A loop tryptophan, with a histidine a little further along the chain, marked the site on the target, a peptidoglycan-binding domain-containing protein from Streptomyces. The binder was an antibody Fv, with its heavy chain (HC) and light chain (LC) each numbered sequentially. All structures and binding effects described here were computed, and experiments would be needed to confirm them.

Target sequence: MPGEGEEEAVTLSLGSSGPEVRELQRRLEAVWAYHGRINGRFDEEVQEAVARYQSWRYVQDDPEGVYGPTTRRLLEENTPEV

Starting Fv: VH: QVQLQESGPGLVKPSETLSLTCTVSGFLLDYDRFHWVRQAPGKGLEWLGVINLSGRTAYNTPFTSRLTISVDTSKNQFSLKLSSVTAADTAVYYCAREILISEMHWGQGTLVTVSS VL: EIVLTQSPDFQSVTPKEKVTITCRASQSVYKYLHWYQQKPDQSPKLLIKHASTLASGIPSRFSGSGSGTDFTLTINSLEAEDAATYYCQQTFALPYTFGQGTKLEIK

This is the structural model for those sequences.
């Protein structure tokens, strides 16, 4: 899909790690979905937080507990200062 | 070990602002959340709202126009203000600390009576 | 808002018998359902966290089960000191909510 101006962000899921997971954890904490350490590890607690947020926003396009494009777009819009 | 102690006036006149402080003894952790919950005499528990150490808040819907929760980390204090009170706001008010794994530790509670 | 409905509202029970209290959520709260005991003039005391995990210092006669929408608190051999009001609470979504309470009395 070259030339559309869309950059495919990495989908994050159970087992993911690194700076993008730390950013996810901060955004989930900011919307009260995540109550854990900001450690850059996508563990079961992060998975449950993603699923919780998806349930709150009625996300159906991404798999449950998977931080995909729809979930990311909604969460980033909701947390612009993270 | 952390202890929570609520303080404030026990009597508030109708239409005035109810103001309470929760003093936390002990060390605060970055991920701590502090809640206010109340219980009218003979009634159940009612969640009012929550604050984190950065000052972000969330309030129960019926209270969004009247409730302010704030934090002063230099004093280890969390405060509640509820404006325009009526007799329906008479209750025991609890502050509570939510630690990791959703475990809540409660203060002893303080009775606030709204009466002329 | 997630509504928690407890059953029964009130129960008078003979010592040493088994007591079962239920909590039904209006939508799934997964495992984020907790049970509290409250005695007169006291703060609520955590009994069971995350549906089935016994809180520190709580006697083993207390147990919890369930997930999703249907949850049960069980007291296997009721003691006199268990006379209290019991509340379920969900922490899946804000606002956090409590059930209306179940009052247990000893016959």
């Amino acid at each position: 899909m070259p030339g559309e101006g869309e950059e495919e962000a990495v989908t994050l899921s159970l087992g993911s790690s690194g700076p993008e997971v730390r950013e996810l954890q901060r955004r989930l904490e900011a919307v009260w979905a995540y109550h854990g350490r900001i450690n850059g590890r996508f563990d079961e607690e992060v998975q449950e937080a993603v699923a919780r947020y998806q349930s709150w926003r009625y996300v159906q396009d991404d798999p449950e507990g998977v931080y995909g494009p729809t979930t990311r777009r909604l969460l980033e819009e909701n947390t612009p200062e993270v | 070990q952390v202890q929570l102690q609520e303080s404030g006036p026990g009597l508030v006149k109708p239409s005035e602002t109810l103001s309470l402080t929760c003093t936390v003894s002990g060390f605060l952790l970055d991920y701590d959340r502090f809640h206010w919950v109340r219980q009218a005499p003979g009634k159940g528990l009612e969640w009012l709202g929550v604050i984190n150490l950065s000052g972000r808040t969330a309030y129960n819907t019926p209270f969004t126009s009247r409730l302010t929760i704030s934090v002063d980390t230099s004093k280890n204090q969390f405060s509640l203000k509820l404006s325009s009170v009526t007799a329906a706001d008479t209750a025991v008010y609890y502050c509570a600390r939510e630690i990791l794994i959703s475990e809540m530790h409660w203060g002893q509670g303080t009775l606030v009576t709204v009466s002329s | 808002e997630i509504v928690l409905t407890q059953s029964p509202d009130f129960q008078s029970v003979t010592p040493k018998e088994k007591v079962t209290i239920t909590c039904r959520a209006s939508q799934s709260v997964y495992k984020y359902l907790h049970w509290y005991q409250q005695k007169p003039d006291q703060s609520p005391k955590l009994l069971i966290k995350h549906a089935s995990t016994l809180a520190s210092g709580i006697p083993s006669r207390f147990s919890g089960s369930g997930s999703g929408t249907d949850f049960t608190l069980t007291i296997n051999s009721l003691e006199a000191e268990d006379a209290a009001t019991y509340y379920c609470q969900q922490t899946f979504a804000l606002p956090y909510t409590f059930g209306q309470g179940t009052k247990l009395e000893i016959k």

In the starting model, target W32 was surrounded by HC R33, V50, N52, R56 and A58 and by LC L94. Target H35 met HC Y31, R33, E98 and I99, while the LC also reached the target's helical residues E48, R52, S55 and W56. Each mutant was built on the current lead, initially this Fv, and compared with it.

Versus the current lead, the mutant combining HC V50Y and HC I99L was predicted to bind far worse. V50 in CDR-H2 had rested against target W32, and the backbone of I99 in CDR-H3 had hydrogen-bonded to target H35. The mutant could not be placed reliably on the target. Tyrosine may have crowded the tryptophan, but the effects of the two edits could not be separated.

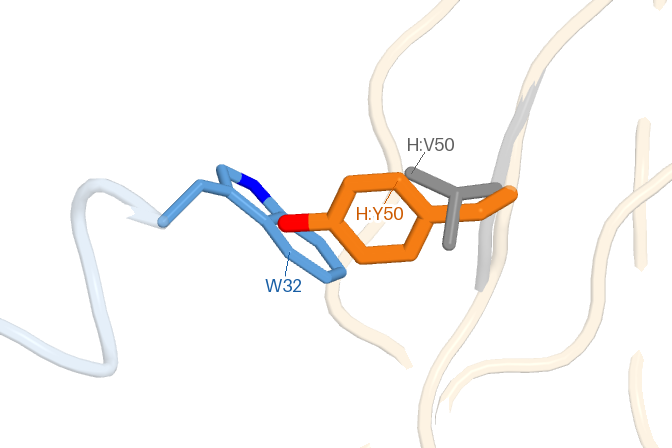
HC V50Y is overlaid on the earlier pose beside target W32, with the old side chain gray, the new one orange and the target blue. Throughout, dashed lines are the polar contacts of just the one model drawn; the text goes by what most predictions agree on, which may be fewer bonds.

For the LC F92Q mutant, predicted affinity fell sharply. In CDR-L3, F92 had packed against target R52, S55 and W56 and made a backbone hydrogen bond to R52. No dependable binding geometry emerged with glutamine, whose flexible, polar side chain was probably a poor substitute for a flat, nonpolar ring.

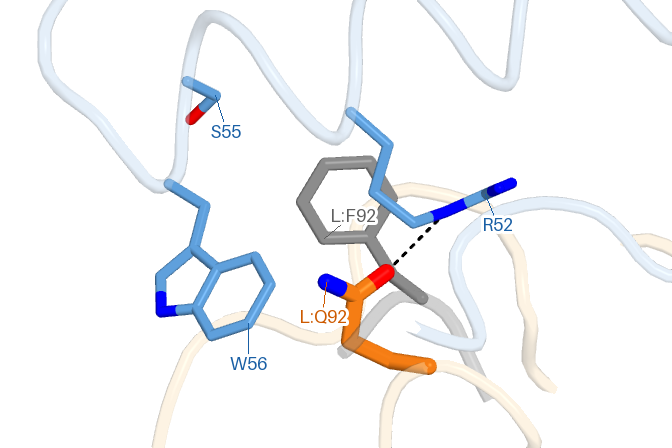
LC F92Q is shown with target R52, S55 and W56.

In terms of modelled binding, HC L100S together with LC T91D made the Fv far superior to the current lead. In CDR-H3, serine gave up the leucine's packing against target G36 and only grazed H35. LC position 91 in CDR-L3 stayed at the fringe of target R52, and LC F92 lost contact with target S55. Aspartate may have complemented the arginine's positive charge, but the contacts did not explain so large a gain or assign it to either edit. Both were carried forward.

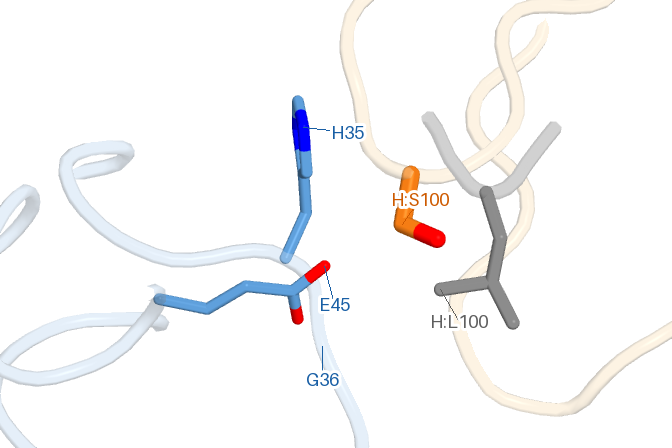
HC L100S is shown with target H35, G36 and E45.

Against the current lead, HC N52K paired with LC Y32R likely lost on predicted binding. In CDR-H2, N52 had hydrogen-bonded to target E29; lysine formed a salt bridge with E29, bonded to its backbone and still touched target W32. In CDR-L1, arginine replaced the tyrosine's hydrogen bond to target E48 with a salt bridge, but put positive charge beside target R52. HC Y31, R33 and E98 also lost packing against target G36, W32 and H35, respectively. Repulsion and looser packing may have outweighed the new salt bridges.

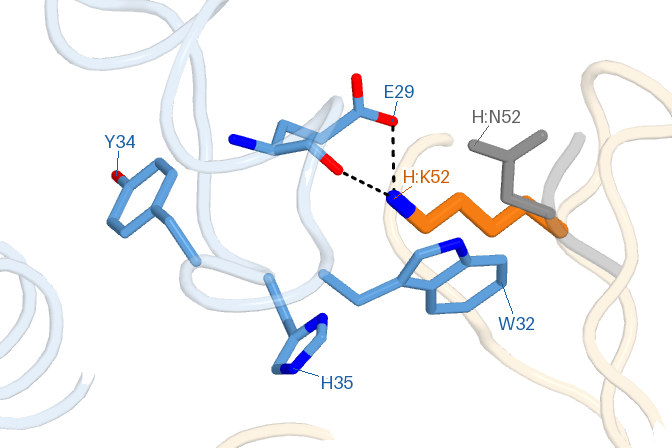
HC N52K is shown with target E29, W32, Y34 and H35.

Compared with the current lead, HC R33H was predicted to bind worse. Like the arginine at this CDR-H1 position, histidine lay against target W32 and H35, and it added a hydrogen bond to target E29. These contacts did not account for the decline, although the arginine's reach or charge may have mattered.

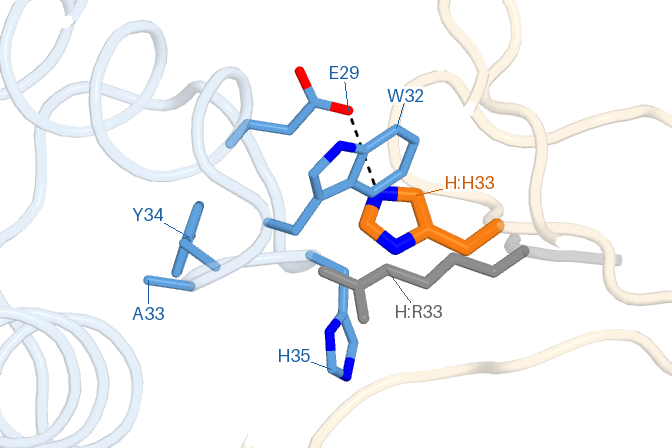
HC R33H is shown with target E29, W32, A33, Y34 and H35.

For LC Y32F, computed affinity fell relative to the current lead. Phenylalanine kept the ring against target R52 and touched E48, but could not reproduce the tyrosine's hydrogen bond to that glutamate. Because only the hydroxyl was removed, the result suggested that this bond was useful.

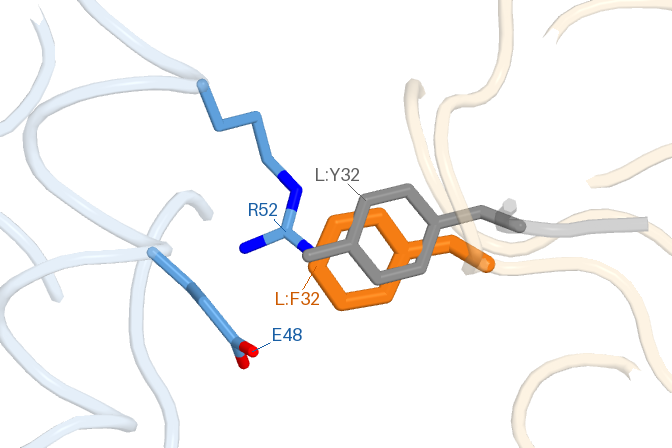
LC Y32F is shown with target E48 and R52.

HC E98R made the Fv far inferior to the current lead in modelled binding. The CDR-H3 glutamate had packed against target H35, whereas arginine scarcely reached it. A longer side chain of opposite charge presumably fitted poorly near the histidine, which already had HC R33 as a neighbour.

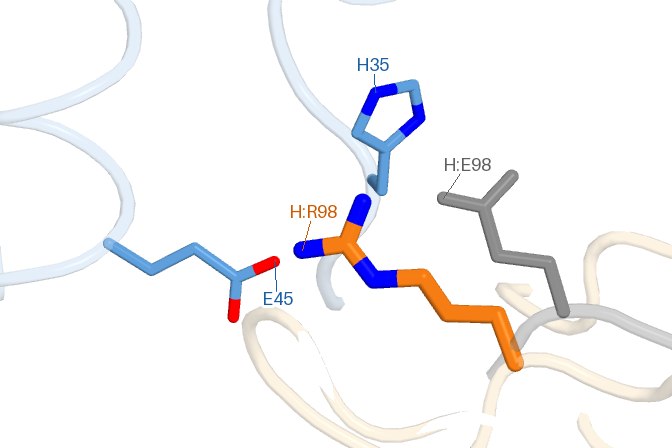
HC E98R is shown with target H35 and E45.

Against the current lead, HC I51R was expected to lose heavily on binding. This CDR-H2 isoleucine had only brushed target W32, and arginine made no lasting contact with the target. Elsewhere, LC Y30 lost its hydrogen bond to target S55. The effect was probably indirect, perhaps because a charged residue disturbed the hydrophobic support of CDR-H2.

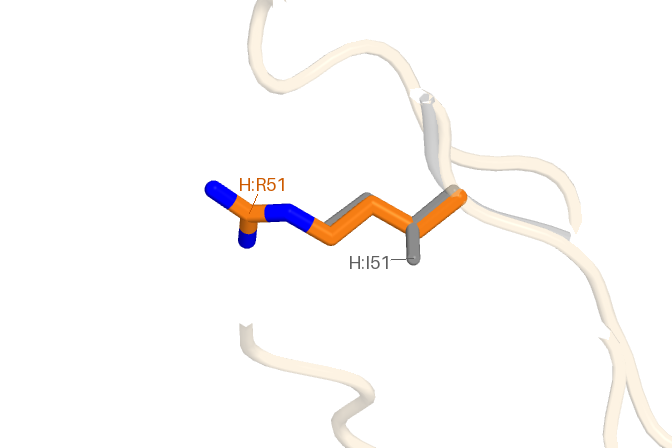
HC I51R is shown with no target residue near enough to be drawn.

Versus the current lead, LC Y30L was predicted to bind worse. The CDR-L1 tyrosine had both touched and hydrogen-bonded to target S55, while leucine had no consistent partner on the target. The shorter side chain, lacking a hydroxyl, apparently could not engage this part of the helix.

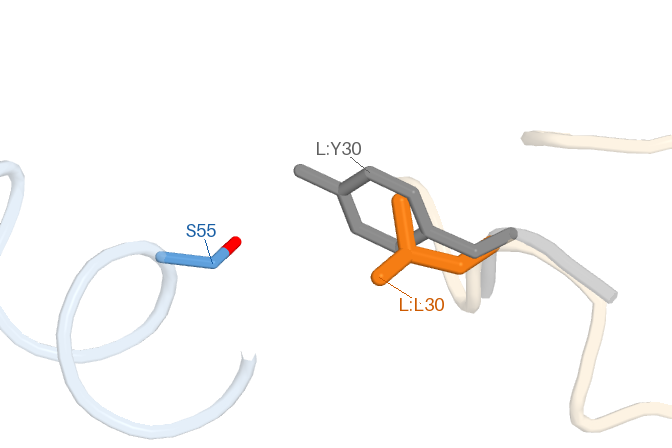
LC Y30L is shown with target S55.

For the LC F92Y mutant, predicted affinity dropped steeply. Tyrosine preserved the backbone hydrogen bond and packing with target R52 but lost contact with target W56. Taken with the glutamine mutant, this suggested that the position needed a nonpolar ring and had little tolerance even for an added hydroxyl.

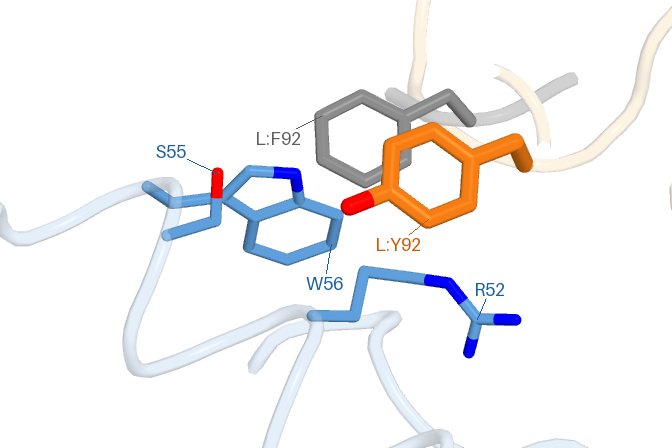
LC F92Y is shown with target R52, S55 and W56.

In terms of computed binding, HC I101H made the Fv superior to the current lead. The CDR-H3 isoleucine had made only glancing contact with target H35 and E45, whereas histidine hydrogen-bonded to E45. A hydrogen-bond donor plausibly suited this polar patch better than a hydrocarbon did. The edit was carried forward.

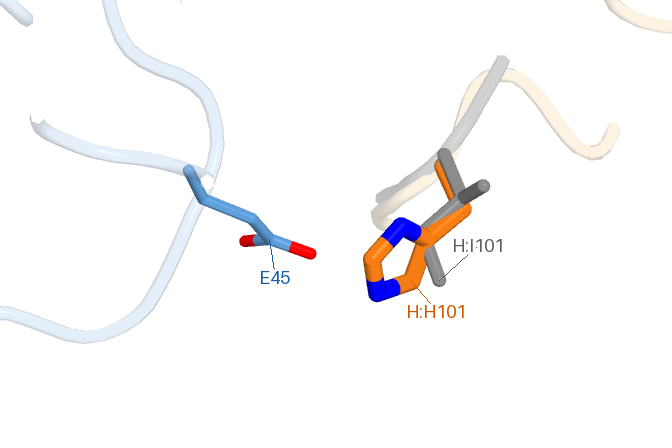
HC I101H is shown with target E45.

Against this updated lead, HC V50L lost by a wide margin on predicted binding. Leucine still packed against target W32, as valine had. HC R56 even gained a hydrogen bond to the backbone of target A30, and LC F92 regained contact with target S55. The contacts thus left the loss unexplained, though limited room beside the tryptophan would fit both this mutant and the earlier one containing HC V50Y.

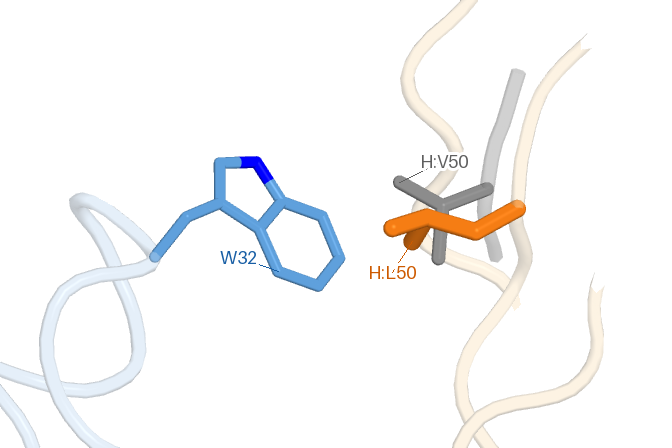
HC V50L is shown with target W32.

Relative to the current lead, LC Y32Q was predicted to bind far worse. The tyrosine had hydrogen-bonded to target E48 and lain against R52, but the mutant's orientation was too uncertain for contacts to be assigned. Glutamine can also form hydrogen bonds, so the milder penalty for phenylalanine pointed to the value of the ring.

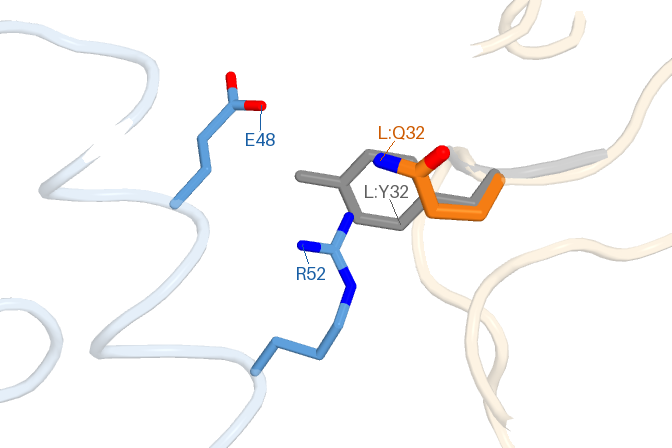
LC Y32Q is overlaid on the earlier pose with target E48 and R52.

For the mutant carrying HC T57W and HC S100Y, modelled affinity fell sharply. Position 57 in CDR-H2 remained in marginal contact with target W32. At position 100, serine had skimmed target H35 and E45, and tyrosine made a backbone hydrogen bond to H35. Nothing in these contacts explained the loss, and added bulk at either position could have been responsible.

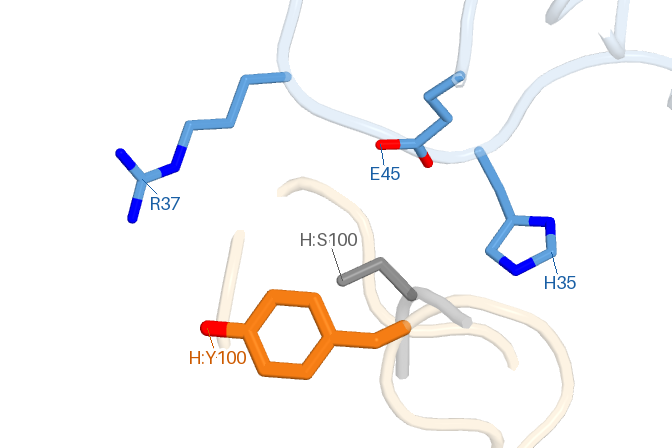
HC S100Y is shown with target H35, R37 and E45.

HC I99P made the Fv superior to the current lead in predicted binding. Proline, like the isoleucine in that lead, had little direct contact with target H35. However, HC Y31 now packed against H35 and HC H101 gained a backbone hydrogen bond to it, while LC F92 lost its backbone bond to target R52. Proline restricts the backbone and may have held CDR-H3 in a shape that fitted the target histidine. The edit was retained.

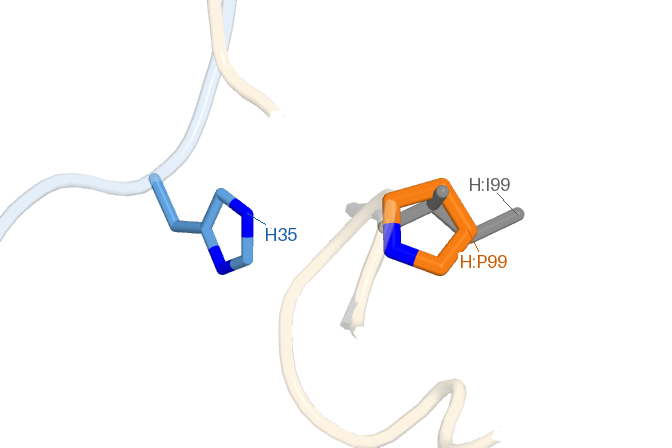
HC I99P is shown with target H35.

Against the current lead, HC Y31H likely tied on computed binding. Histidine kept this CDR-H1 position's packing against target H35, G36 and R37. Its backbone hydrogen bond to H35 disappeared, while HC R33 gained a bond to the backbone of target W32. Either ring seemed able to cover this stretch of loop, and the lead kept its tyrosine.

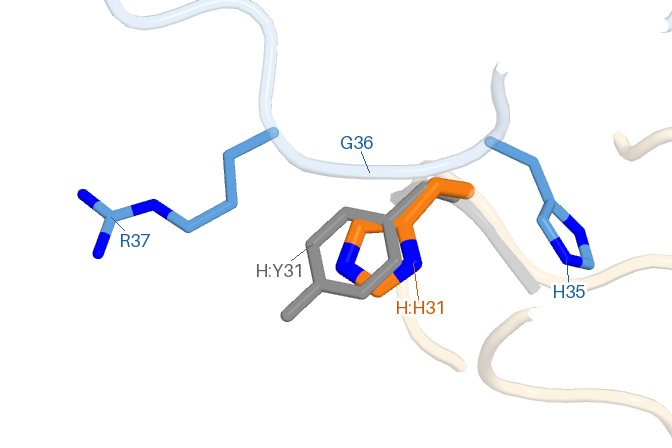
HC Y31H is shown with target H35, G36 and R37.

Versus the current lead, HC P99T was predicted to bind worse. Threonine touched target H35 as lightly as proline had, but HC E98 and H101 lost their backbone hydrogen bonds to it. HC R33 exchanged its bond to the backbone of target Y34 for one to H35, and LC F92 recovered its backbone bond to target R52. The pattern supported the inference that proline helped by positioning its neighbours.

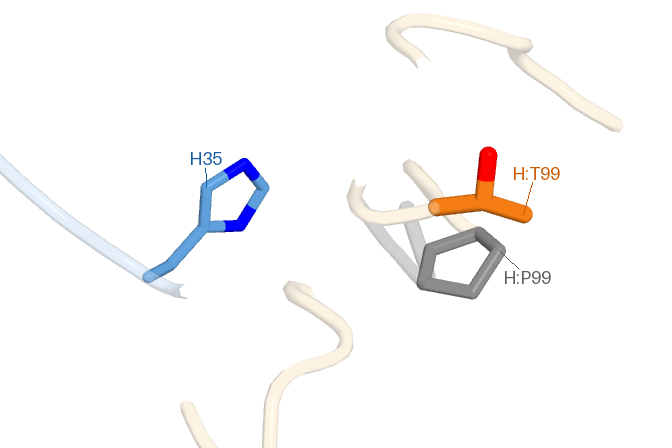
HC P99T is shown with target H35.

For HC E98D combined with LC Y32S, expected affinity fell far below that of the current lead. The shorter aspartate lost the glutamate's packing and backbone hydrogen bond with target H35. Serine kept a hydrogen bond to target R52, but not the tyrosine's packing there or its bond to E48. HC Y31 gained a hydrogen bond to target R37 yet stopped packing against H35, HC H101 lost its backbone bond to H35, and HC N52 no longer rested on target W32. Either shortened side chain, or both, may have loosened the interface.

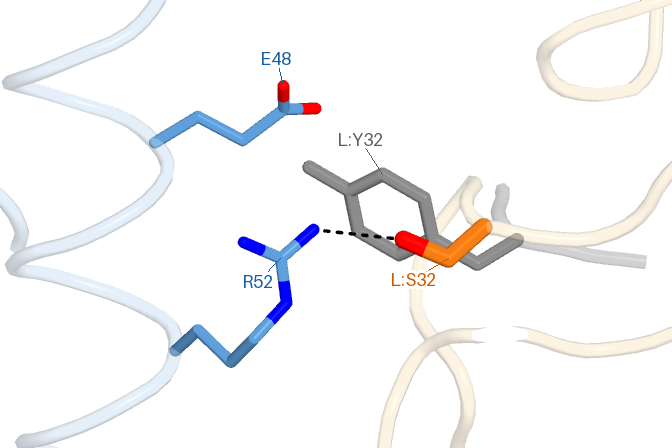
LC Y32S is shown with target E48 and R52.

The best design overall carried HC I99P, HC L100S, HC I101H and LC T91D. It was predicted to bind far better than the starting Fv, and its interface was modelled with confidence.

Final Fv: VH: QVQLQESGPGLVKPSETLSLTCTVSGFLLDYDRFHWVRQAPGKGLEWLGVINLSGRTAYNTPFTSRLTISVDTSKNQFSLKLSSVTAADTAVYYCAREPSHSEMHWGQGTLVTVSS VL: EIVLTQSPDFQSVTPKEKVTITCRASQSVYKYLHWYQQKPDQSPKLLIKHASTLASGIPSRFSGSGSGTDFTLTINSLEAEDAATYYCQQDFALPYTFGQGTKLEIK

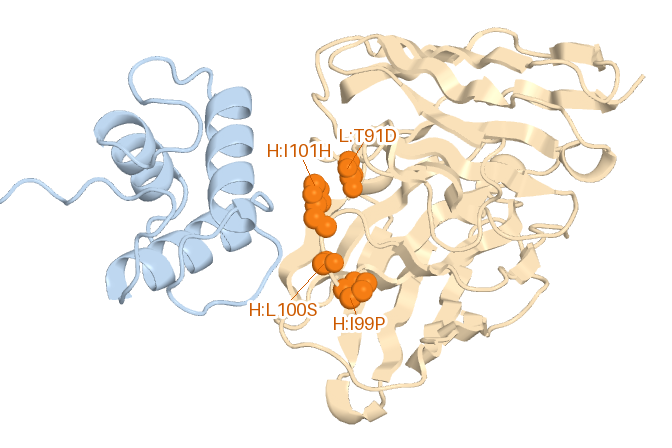
The final complex is shown with the target pale blue, the binder pale orange and the side chains that differ from the start as orange spheres.

The predictions favored a binder that fitted closely around target W32 and H35. Around the tryptophan, they favored a small hydrophobic valine at HC 50, alongside HC R33, N52, R56 and A58 and LC L94, with HC I51 probably in a supporting role. Around the histidine, they favored tyrosine or histidine at HC 31, glutamate at HC 98, proline at HC 99 and histidine at HC 101. That last residue first bonded to target E45, but in the final model it engaged target H35 and R52. A small serine at HC 100 and an acidic residue at LC 91 were favored as a pair.

On the target's helical surface, the preferred LC residues were largely aromatic: Y30 against target S55, Y32 with its ring on target R52 and its hydroxyl toward E48, and F92 against target R52 and W56. LC K31 added a salt bridge to target E48 but was never varied. The predictions argued against extra bulk at HC 50, arginine at HC 51 or 98, histidine at HC 33, polar groups at LC 92 and removal of the ring or hydroxyl at LC 32. A new hydrogen bond or salt bridge was not enough in itself, since several mutants gained one and were still predicted to bind worse.